# Mutations in an antibody Fv against an archaeal DUF1805 protein

Target, a DUF1805 domain-containing protein from Archaea: MLIEQIPLENGCALCLRFEMQKYPLLVIRAEKGFLMCGYLNVSAAETLGDTAAKVKGVQSFEDMLKAPVVEVTKFAEELGIEVGITGREALEKMF

Starting Fv: VH: EVQLVQSGAEVKKPGASVKVSCKASGYTYKGFLMHWVRQAPGQGLEWIGYIIYHSGAATYRRKFQGRVTMTADTSTSTVYMELSSLRSEDTAVYYCARTLLKDGILPIDYWGQGTLVTVSS VL: DVQVTQSPSSLSASVGDRVTITCRSSQSLLDTYGINELSWYLHKPGKAPQLLIYEASTRASGVPDRFSGSGSGTDFTLTISSLQPEDFATYYCQQNKFFTWTFGQGTKVEIK

Computed backbone of the complex, before any changes:
Amino acid sequence: MLIEQIPLENGCALCLRFEMQKYPLLVIRAEKGFLMCGYLNVSAAETLGDTAAKVKGVQSFEDMLKAPVVEVTKFAEELGIEVGITGREALEKMF
Amino acid sequence: EVQLVQSGAEVKKPGASVKVSCKASGYTYKGFLMHWVRQAPGQGLEWIGYIIYHSGAATYRRKFQGRVTMTADTSTSTVYMELSSLRSEDTAVYYCARTLLKDGILPIDYWGQGTLVTVSS
Amino acid sequence: DVQVTQSPSSLSASVGDRVTITCRSSQSLLDTYGINELSWYLHKPGKAPQLLIYEASTRASGVPDRFSGSGSGTDFTLTISSLQPEDFATYYCQQNKFFTWTFGQGTKVEIK
Repeated sequence: MLIEQIPLENGCALCLRFEMQKYPLLVIRAEKGFLMCGYLNVSAAETLGDTAAKVKGVQSFEDMLKAPVVEVTKFAEELGIEVGITGREALEKMF
Repeated sequence: EVQLVQSGAEVKKPGASVKVSCKASGYTYKGFLMHWVRQAPGQGLEWIGYIIYHSGAATYRRKFQGRVTMTADTSTSTVYMELSSLRSEDTAVYYCARTLLKDGILPIDYWGQGTLVTVSS
Repeated sequence: DVQVTQSPSSLSASVGDRVTITCRSSQSLLDTYGINELSWYLHKPGKAPQLLIYEASTRASGVPDRFSGSGSGTDFTLTISSLQPEDFATYYCQQNKFFTWTFGQGTKVEIK
């Protein structure tokens, strides 16, 4: 398991990497929400009231920051987080 | 209808750069990737990379890292690919091609007509 | 990088023949949604490539019923049930599972 902090323009994000069997579970948490990988479910996050965005096909924190957002919760939309921005841009809007 | 219209053929010398444009029309959705794919004579399709149209951020295949730059101008609905330090093996037809990011990741559904770039001394 | 390899590299066939092209991936293309991230394209010289099949088996809009895709994970097949004159072209499989797009080397289908 790897936990590290990364500095972003608007704050520091907490990054979690947990090795599953085939692929890593990856999450990057900002102040007001988080960026998830393909193991996590946007519908579940929305039901729980989370501000969340999802990227796919990622195997590192750098991948997550560069990948396009493909799904968002309605609470993330309320912060101006849209499909087709980068994971980094999504996280920046979560501070 | 959706159209991707590319700039015309180019003839370049080794060491030069080329910049190919791809103008998108017939849709206004910003949540897409624009890919660049090339085909050298007698070869198959080779993916170069993509630009995330909405953000302007690009991802390049490692082979091209450092020689390719992709940009987007949303005011003209145009994407550009610039390839520098040209070599004879860069002679190819270059295609722009679109992937929508709506409800996940859709396939490449539209391709430009192709732009022939010839690199010769 | 995920590699995809097509077989055969070329084939000769007559109008009306059943044609089968295979694509093998070095890694499973099945994503966390249960979707295979594999597409098939047709490409003729001087023309833009044309999408035929996506998600391994879904026919793109306007593509004739004679084209079908099957397979999952690492092994995929494009079938043309009855080859038509306009089907003589080069066919490519393509994967995009890790936000890297990789094409097979192509299969040229020529008139016998």

Binder residues carry H: or L: for the heavy or light chain, and target residues have no prefix. Numbering is sequential along each chain and follows no antibody scheme.

The site was made of loops and strands. The light chain initially met Tyr23, Gly38, Lys54, Lys56, Gly57, Gln59 and Glu71, while CDR-H2 lay against Glu82, Gly84 and Ile85. Both chains reached Pro68. All structures and binding effects were computed with a model, and none was measured. Each step was made on the running best and compared with it.

## Step 1: H:I52N

H:Ile52, in CDR-H2, rested against Pro68 and Gly84. With H:I52N in place, predicted binding was far weaker than for the starting design, which remained the running best. The variant could not be placed reliably on the target. A polar amide probably made a poor substitute for a hydrocarbon side chain beside the proline ring.

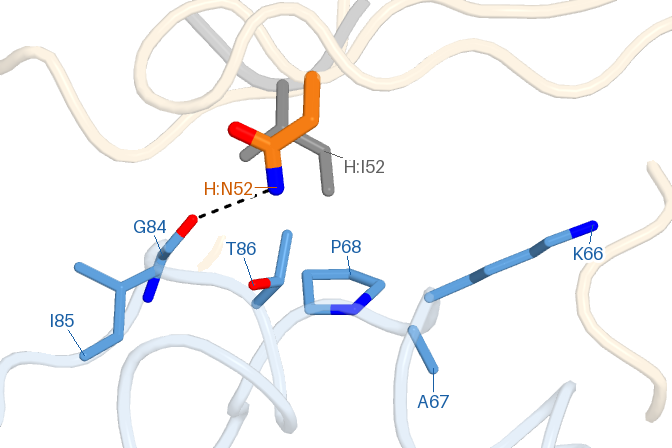
H:I52N near Pro68 and Gly84, with the old side chain in gray, the new one in orange and target residues in blue. Dashes in these pictures mark polar contacts in a single prediction; the text counts only contacts that most of the models share.

## Step 2: L:T32Q

L:Thr32, in CDR-L1, touched Gly38 and hydrogen-bonded to its backbone. L:T32Q was worth a look because it improved predicted binding, and it was carried forward. Glutamine traded those contacts for one with Tyr23. Elsewhere, H:Ser55 gained a hydrogen bond to Glu89 and the H:Asp103 backbone paired with that of Val70, while L:Tyr33 lost its bond to Lys54. The longer side chain may have helped by slightly reseating the Fv.

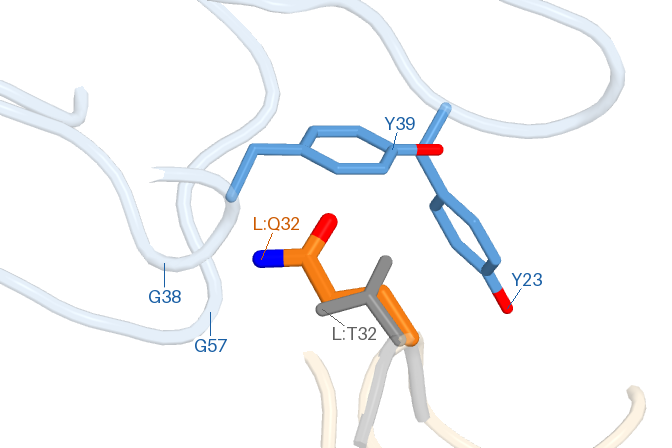
L:T32Q near Tyr23, Gly38 and Tyr39, with the old binder laid onto the new pose.

## Step 3: H:H54D

H:His54, in CDR-H2, hydrogen-bonded to Glu82 and lay against Gly84 and Ile85. Following H:H54D, the Fv was predicted to bind about as tightly as the running best, and the mutation was not kept. Aspartate put a negative charge close to Glu82. Gains elsewhere, including a salt bridge from L:Asp31 to Lys56, may have offset the repulsion.

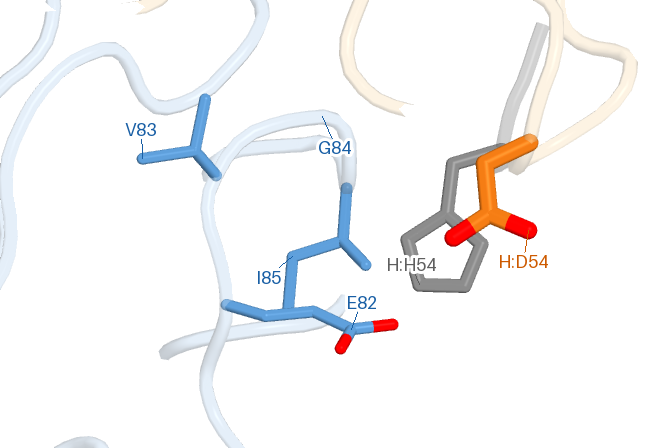
H:H54D beside Glu82, Gly84 and Ile85.

## Step 4: L:Y33F

L:Tyr33, in CDR-L1, now leaned on Gly38 and Lys56. With L:Y33F in place, modelled binding was about the same as for the running best, so tyrosine stayed. Phenylalanine kept only the Gly38 contact. The hydroxyl, which had no hydrogen bond to the target at this stage, apparently contributed little.

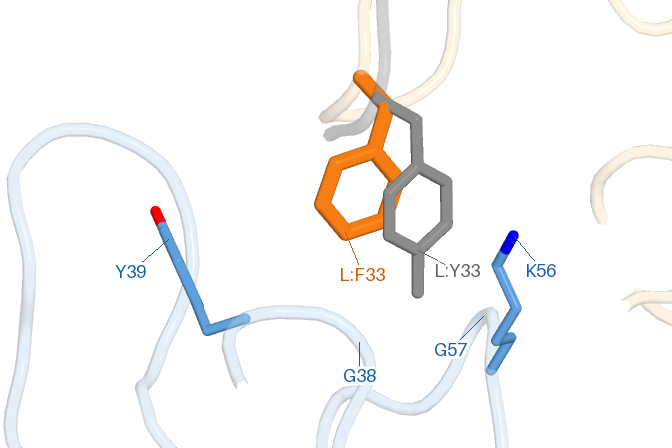
L:Y33F beside Gly38 and Lys56.

## Step 5: H:A57T and L:F98V

H:Ala57, in CDR-H2, grazed Thr86, and L:Phe98, in CDR-L3, just reached Gln59. The pairing of H:A57T and L:F98V deserved a look because it greatly impaired predicted binding, and it was dropped. Threonine sat more firmly against Thr86 and valine still brushed Gln59, while the H:Ser55 bond to Glu89 and the L:Gln32 contact with Tyr23 disappeared. These shifts did not clearly explain so large a loss, and neither mutation was tried alone.

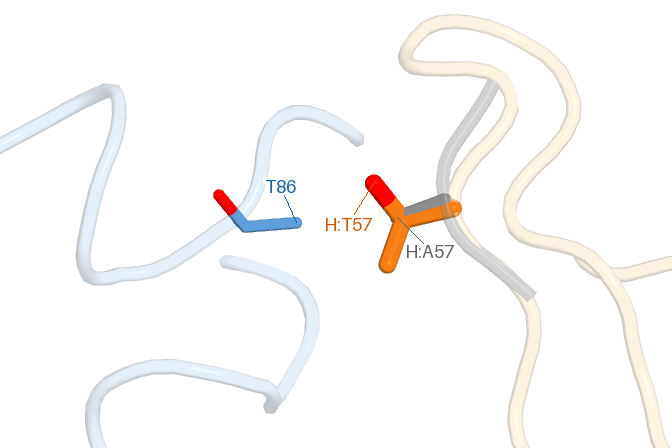
H:A57T beside Thr86.

## Step 6: H:L101G and H:D103L

In CDR-H3, H:Leu101 covered Pro68 and Val70, while H:Asp103 paired with the Val70 backbone and sat near the like-charged Glu71. Following H:L101G and H:D103L, the Fv was expected to bind far less tightly, and both were discarded. No dependable arrangement of the complex emerged. Glycine probably removed useful packing and loosened the loop, although its effect could not be separated from that of H:D103L.

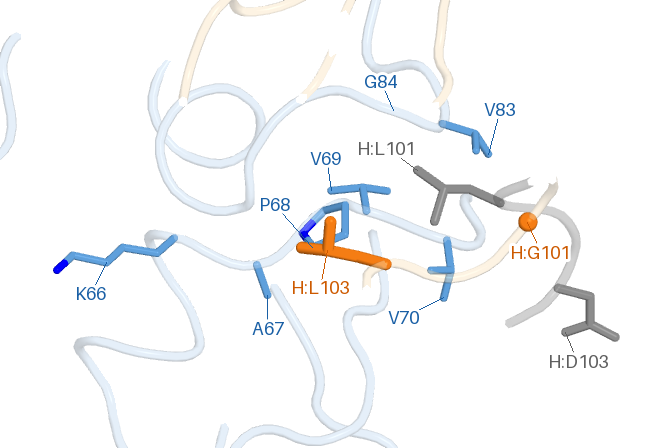
H:L101G and H:D103L near Pro68 and Val70, with the variant laid onto the earlier design's pose.

## Step 7: H:L101Q

H:Leu101, the neighbor of Pro68 and Val70, was next mutated alone. With H:L101Q in place, computed binding was far weaker than for the running best, so leucine stayed. The binding geometry was again uncertain. Glutamine is close to leucine in size, which suggested that its polarity was ill-suited to this nonpolar patch.

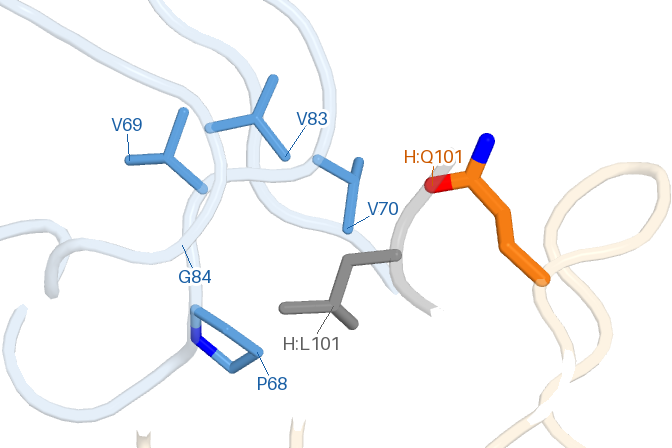
H:L101Q near Pro68, Val70 and Val83, with the variant laid onto the earlier design's pose.

## Step 8: H:S55T

H:Ser55, in CDR-H2, paired with the Gly84 backbone, touched Ile85 and hydrogen-bonded to Glu89 on a helix. H:S55T was notable because it sharply impaired predicted binding, and it was rejected. The modelled complex was too uncertain for contacts to be read. Threonine retains a hydroxyl, so its extra methyl group may have crowded the site or disfavored the local backbone shape.

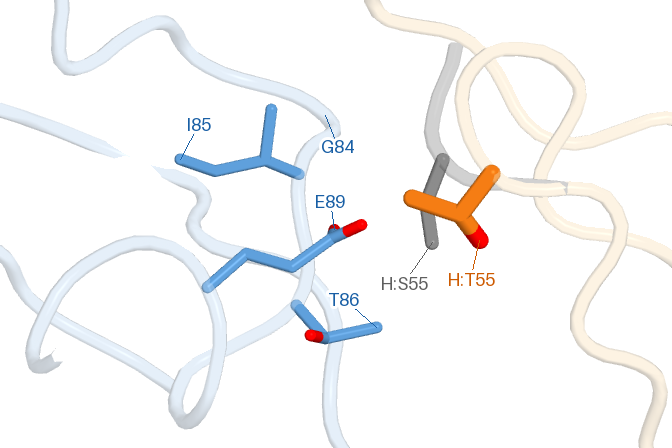
H:S55T beside Gly84, Ile85 and Glu89.

## Step 9: L:Y33E

L:Tyr33 still lay against Gly38 and Lys56. Following L:Y33E, the Fv was predicted to bind far more tightly, and it became the running best. Glutamate kept the Gly38 contact and formed salt bridges with Lys54 and Lys56. Lys56 also engaged L:Asp31 and the H:Gly104 backbone, and L:Gln32 bonded to the Pro24 backbone. Complementing the lysines' positive charge probably outweighed both the nearness of Glu71 and the loss of heavy-chain hydrogen bonds to Val70 and Glu89.

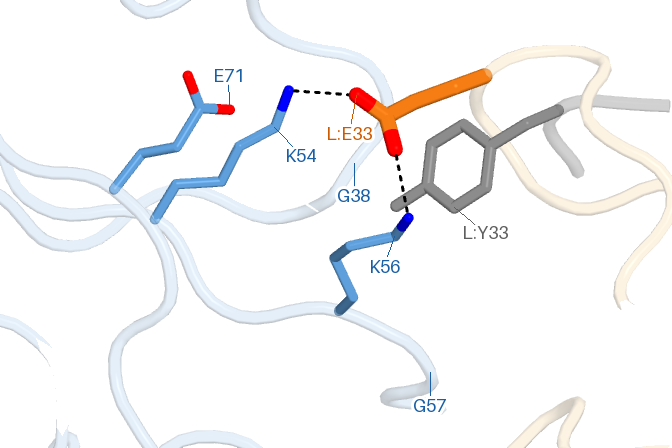
L:Y33E among Gly38, Lys54, Lys56 and Glu71.

## Step 10: L:K97I

L:Lys97, in CDR-L3, lay against Tyr23 and hydrogen-bonded to it. With L:K97I in place, predicted binding roughly matched the running best, which stayed unchanged. Isoleucine only skimmed Tyr23 and Gly57, and the H:Gly104 backbone switched partners from Lys56 to Val70. The lysine's hydrogen bond seemed to offer little net benefit.

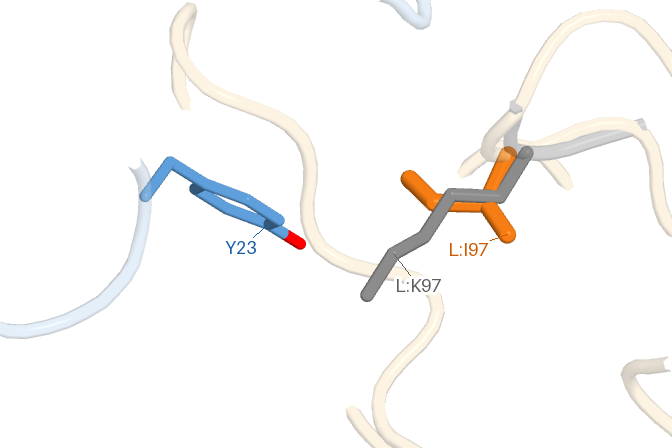
L:K97I beside Tyr23.

## Step 11: H:I52Y

H:Ile52 sat against Pro68 in the running best. H:I52Y merited a look because it severely impaired modelled binding, and it was set aside. Tyrosine still reached Pro68, but H:Leu33 of CDR-H1 lost contact with that proline, and H:Gly104 lost its bond to Lys56. The larger ring probably disturbed its neighbors. Together with H:I52N, this suggested a need for a nonpolar side chain of moderate size.

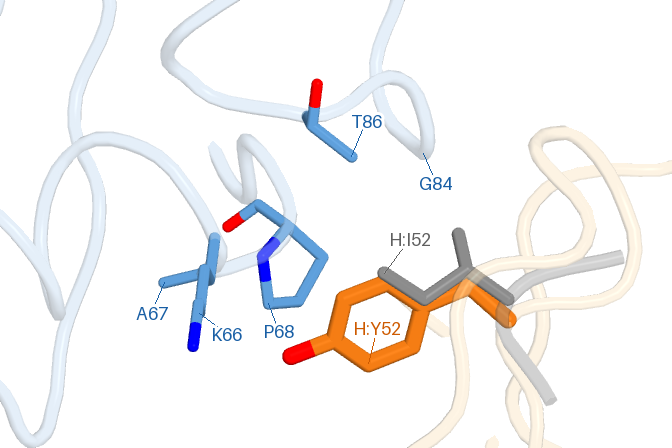
H:I52Y near Lys66, Pro68 and Gly84.

## Step 12: H:L101F

H:Leu101 also rested on Pro68. Following H:L101F, the Fv was computed to bind far less tightly, and leucine was retained. Phenylalanine touched Val70, Val83 and Gly84 as well as Pro68, yet H:Leu33 again left Pro68 and H:Gly104 released Lys56. The ring's broader reach may have come at the expense of the surrounding fit.

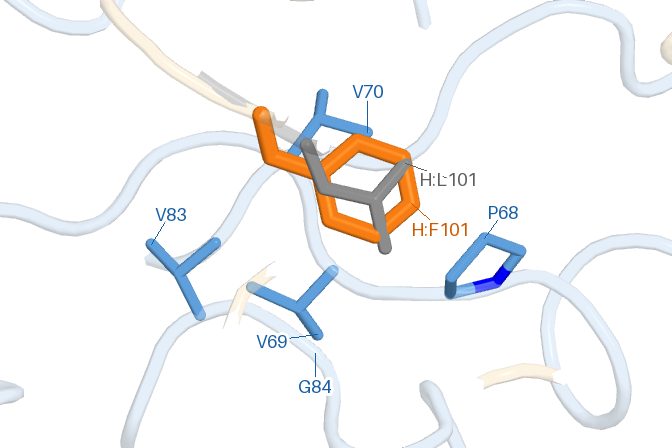
H:L101F near Pro68, Val70, Val83 and Gly84.

## Step 13: L:E33H

L:Glu33 touched Gly38 and held salt bridges with Lys54 and Lys56. With L:E33H in place, predicted binding was far weaker than for the running best, so glutamate stayed. Histidine hydrogen-bonded to Lys54 and the Gly38 backbone, but the salt bridges vanished, as did the H:Leu33 contact with Pro68. Negative charge was the likeliest feature setting glutamate apart from histidine, tyrosine and phenylalanine here.

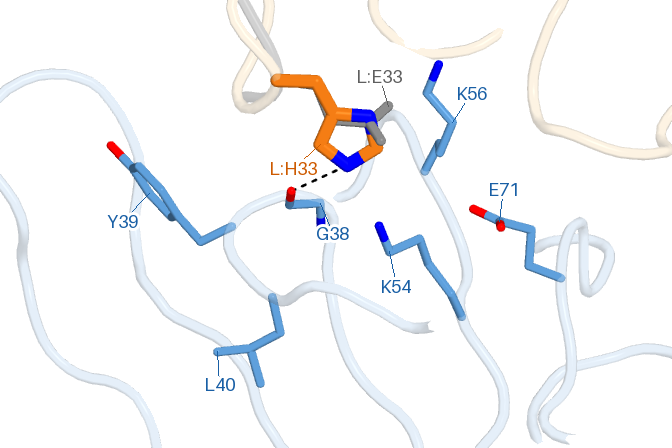
L:E33H among Gly38, Lys54, Lys56 and Glu71.

## Step 14: H:G31L and H:L101H

H:Gly31, in CDR-H1, made glancing contact with Val83 and Gly84, and H:Leu101 lay on Pro68. The combination of H:G31L and H:L101H was of interest because it impaired predicted binding, and it was not kept. The new leucine found no stable contact. Histidine left Pro68 for Val70 and Val83 and bonded to the Val70 backbone. H:Phe32 gained contacts with Pro68, Val70 and Val83, while H:His54 lost Gly84 and Ile85. The heavy-chain loops seemed to have settled less favorably, though neither mutation could be singled out.

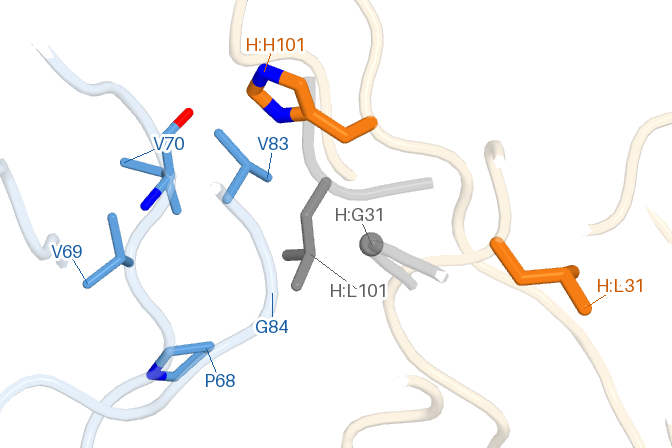
H:G31L and H:L101H near Pro68, Val70, Val83 and Gly84.

## Step 15: L:K97I and L:F99L

In CDR-L3, L:Lys97 bonded to Tyr23, and L:Phe99 lay against Lys56 and Pro68. Following L:K97I and L:F99L, the Fv was predicted to bind more tightly, and both were carried forward. Isoleucine again only brushed Tyr23 and Gly57, while leucine settled on Ala67 and Pro68. H:Asp103 regained its backbone bond to Val70, H:Ile105 reached the same valine, and L:Glu33 was no longer close to Glu71.

L:K97I alone had made little difference on the same design, which pointed to L:F99L, either by itself or in concert with it. The smaller side chain may have allowed a closer fit around Pro68.

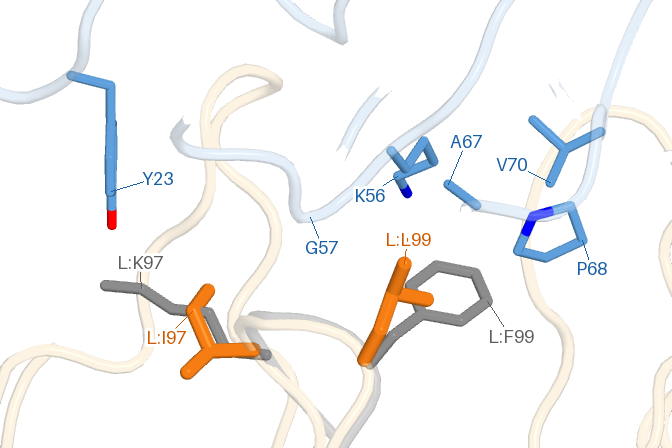
L:K97I and L:F99L near Tyr23, Lys56, Ala67 and Pro68.

## Step 16: L:L30Y

L:Leu30, in CDR-L1, hydrogen-bonded to Tyr23 through its own backbone. With L:L30Y in place, computed binding was about the same as for the running best, and leucine stayed. The bond persisted, and L:Gln32 picked up a contact with Cys37. A position that acted through its backbone probably depended little on its side chain.

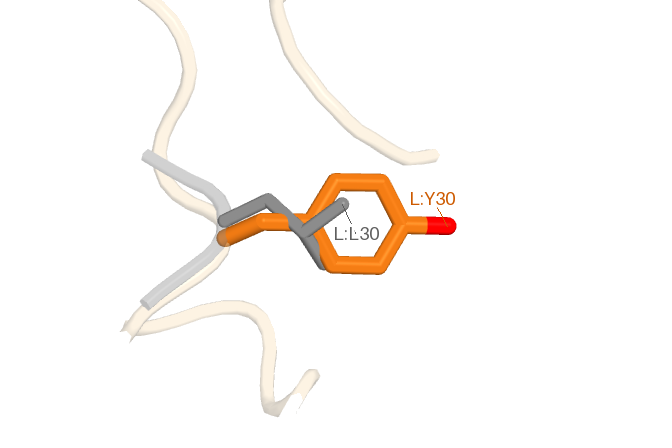
L:L30Y, with no target residue close enough to be drawn.

## Step 17: H:K102I

H:Lys102, in CDR-H3, scarcely reached Val70. H:K102I was worth noting because it removed a charge without appreciably moving predicted binding, and it was not adopted. Isoleucine made equally slight contact with Val70, suggesting that this side chain lay at the margin of the interface.

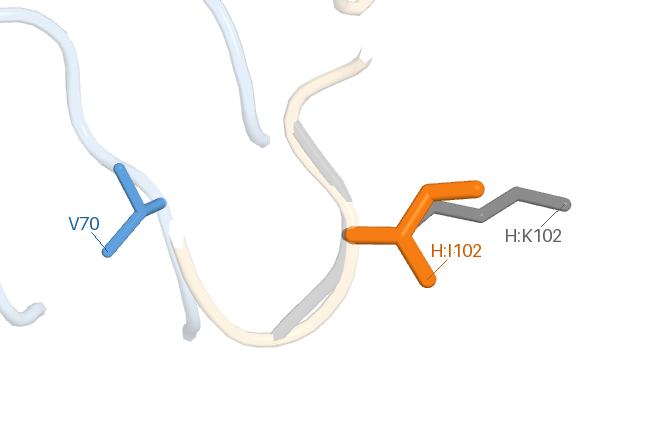
H:K102I beside Val70.

## The final design

The best design overall came from step 15 and carried L:T32Q, L:Y33E, L:K97I and L:F99L, with the heavy chain unchanged. Its interface was modelled with confidence, and its predicted binding was far stronger than that of the starting Fv.

Final Fv: VH: EVQLVQSGAEVKKPGASVKVSCKASGYTYKGFLMHWVRQAPGQGLEWIGYIIYHSGAATYRRKFQGRVTMTADTSTSTVYMELSSLRSEDTAVYYCARTLLKDGILPIDYWGQGTLVTVSS VL: DVQVTQSPSSLSASVGDRVTITCRSSQSLLDQEGINELSWYLHKPGKAPQLLIYEASTRASGVPDRFSGSGSGTDFTLTISSLQPEDFATYYCQQNIFLTWTFGQGTKVEIK

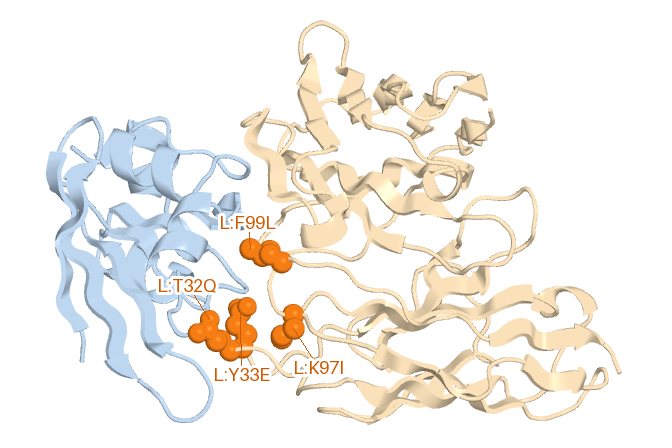
The whole final complex, with the target in pale blue, the binder in pale orange and the side chains that differ from the start as orange spheres.

## What this target wanted from a binder

The predictions favored acidic side chains facing Lys54 and Lys56. L:Glu33 bridged to both, and L:Asp31 and L:Glu37 also paired with Lys56 in the final complex. Next to them, glutamine was preferred to threonine at L:32, where it reached Tyr23, Tyr39 and the backbones of Pro24 and Gly38.

Around Pro68, the predictions favored medium-sized aliphatic side chains: H:Ile52, H:Leu101 and, in the company of L:Ile97, L:Leu99. H:Leu33 shared that patch. Near Gly84 and Glu89 they favored the small H:Ser55. The single substitutions tried at H:54, H:102, L:30 and L:97 mattered little.

The changes to avoid, by these predictions, were polar or aromatic residues at H:52 and H:101, threonine at H:55, loss of the negative charge at L:33, and the pairing of H:A57T with L:F98V. Matching charge at the lysines and size around the proline appeared to count for more than touching a wider area of the target.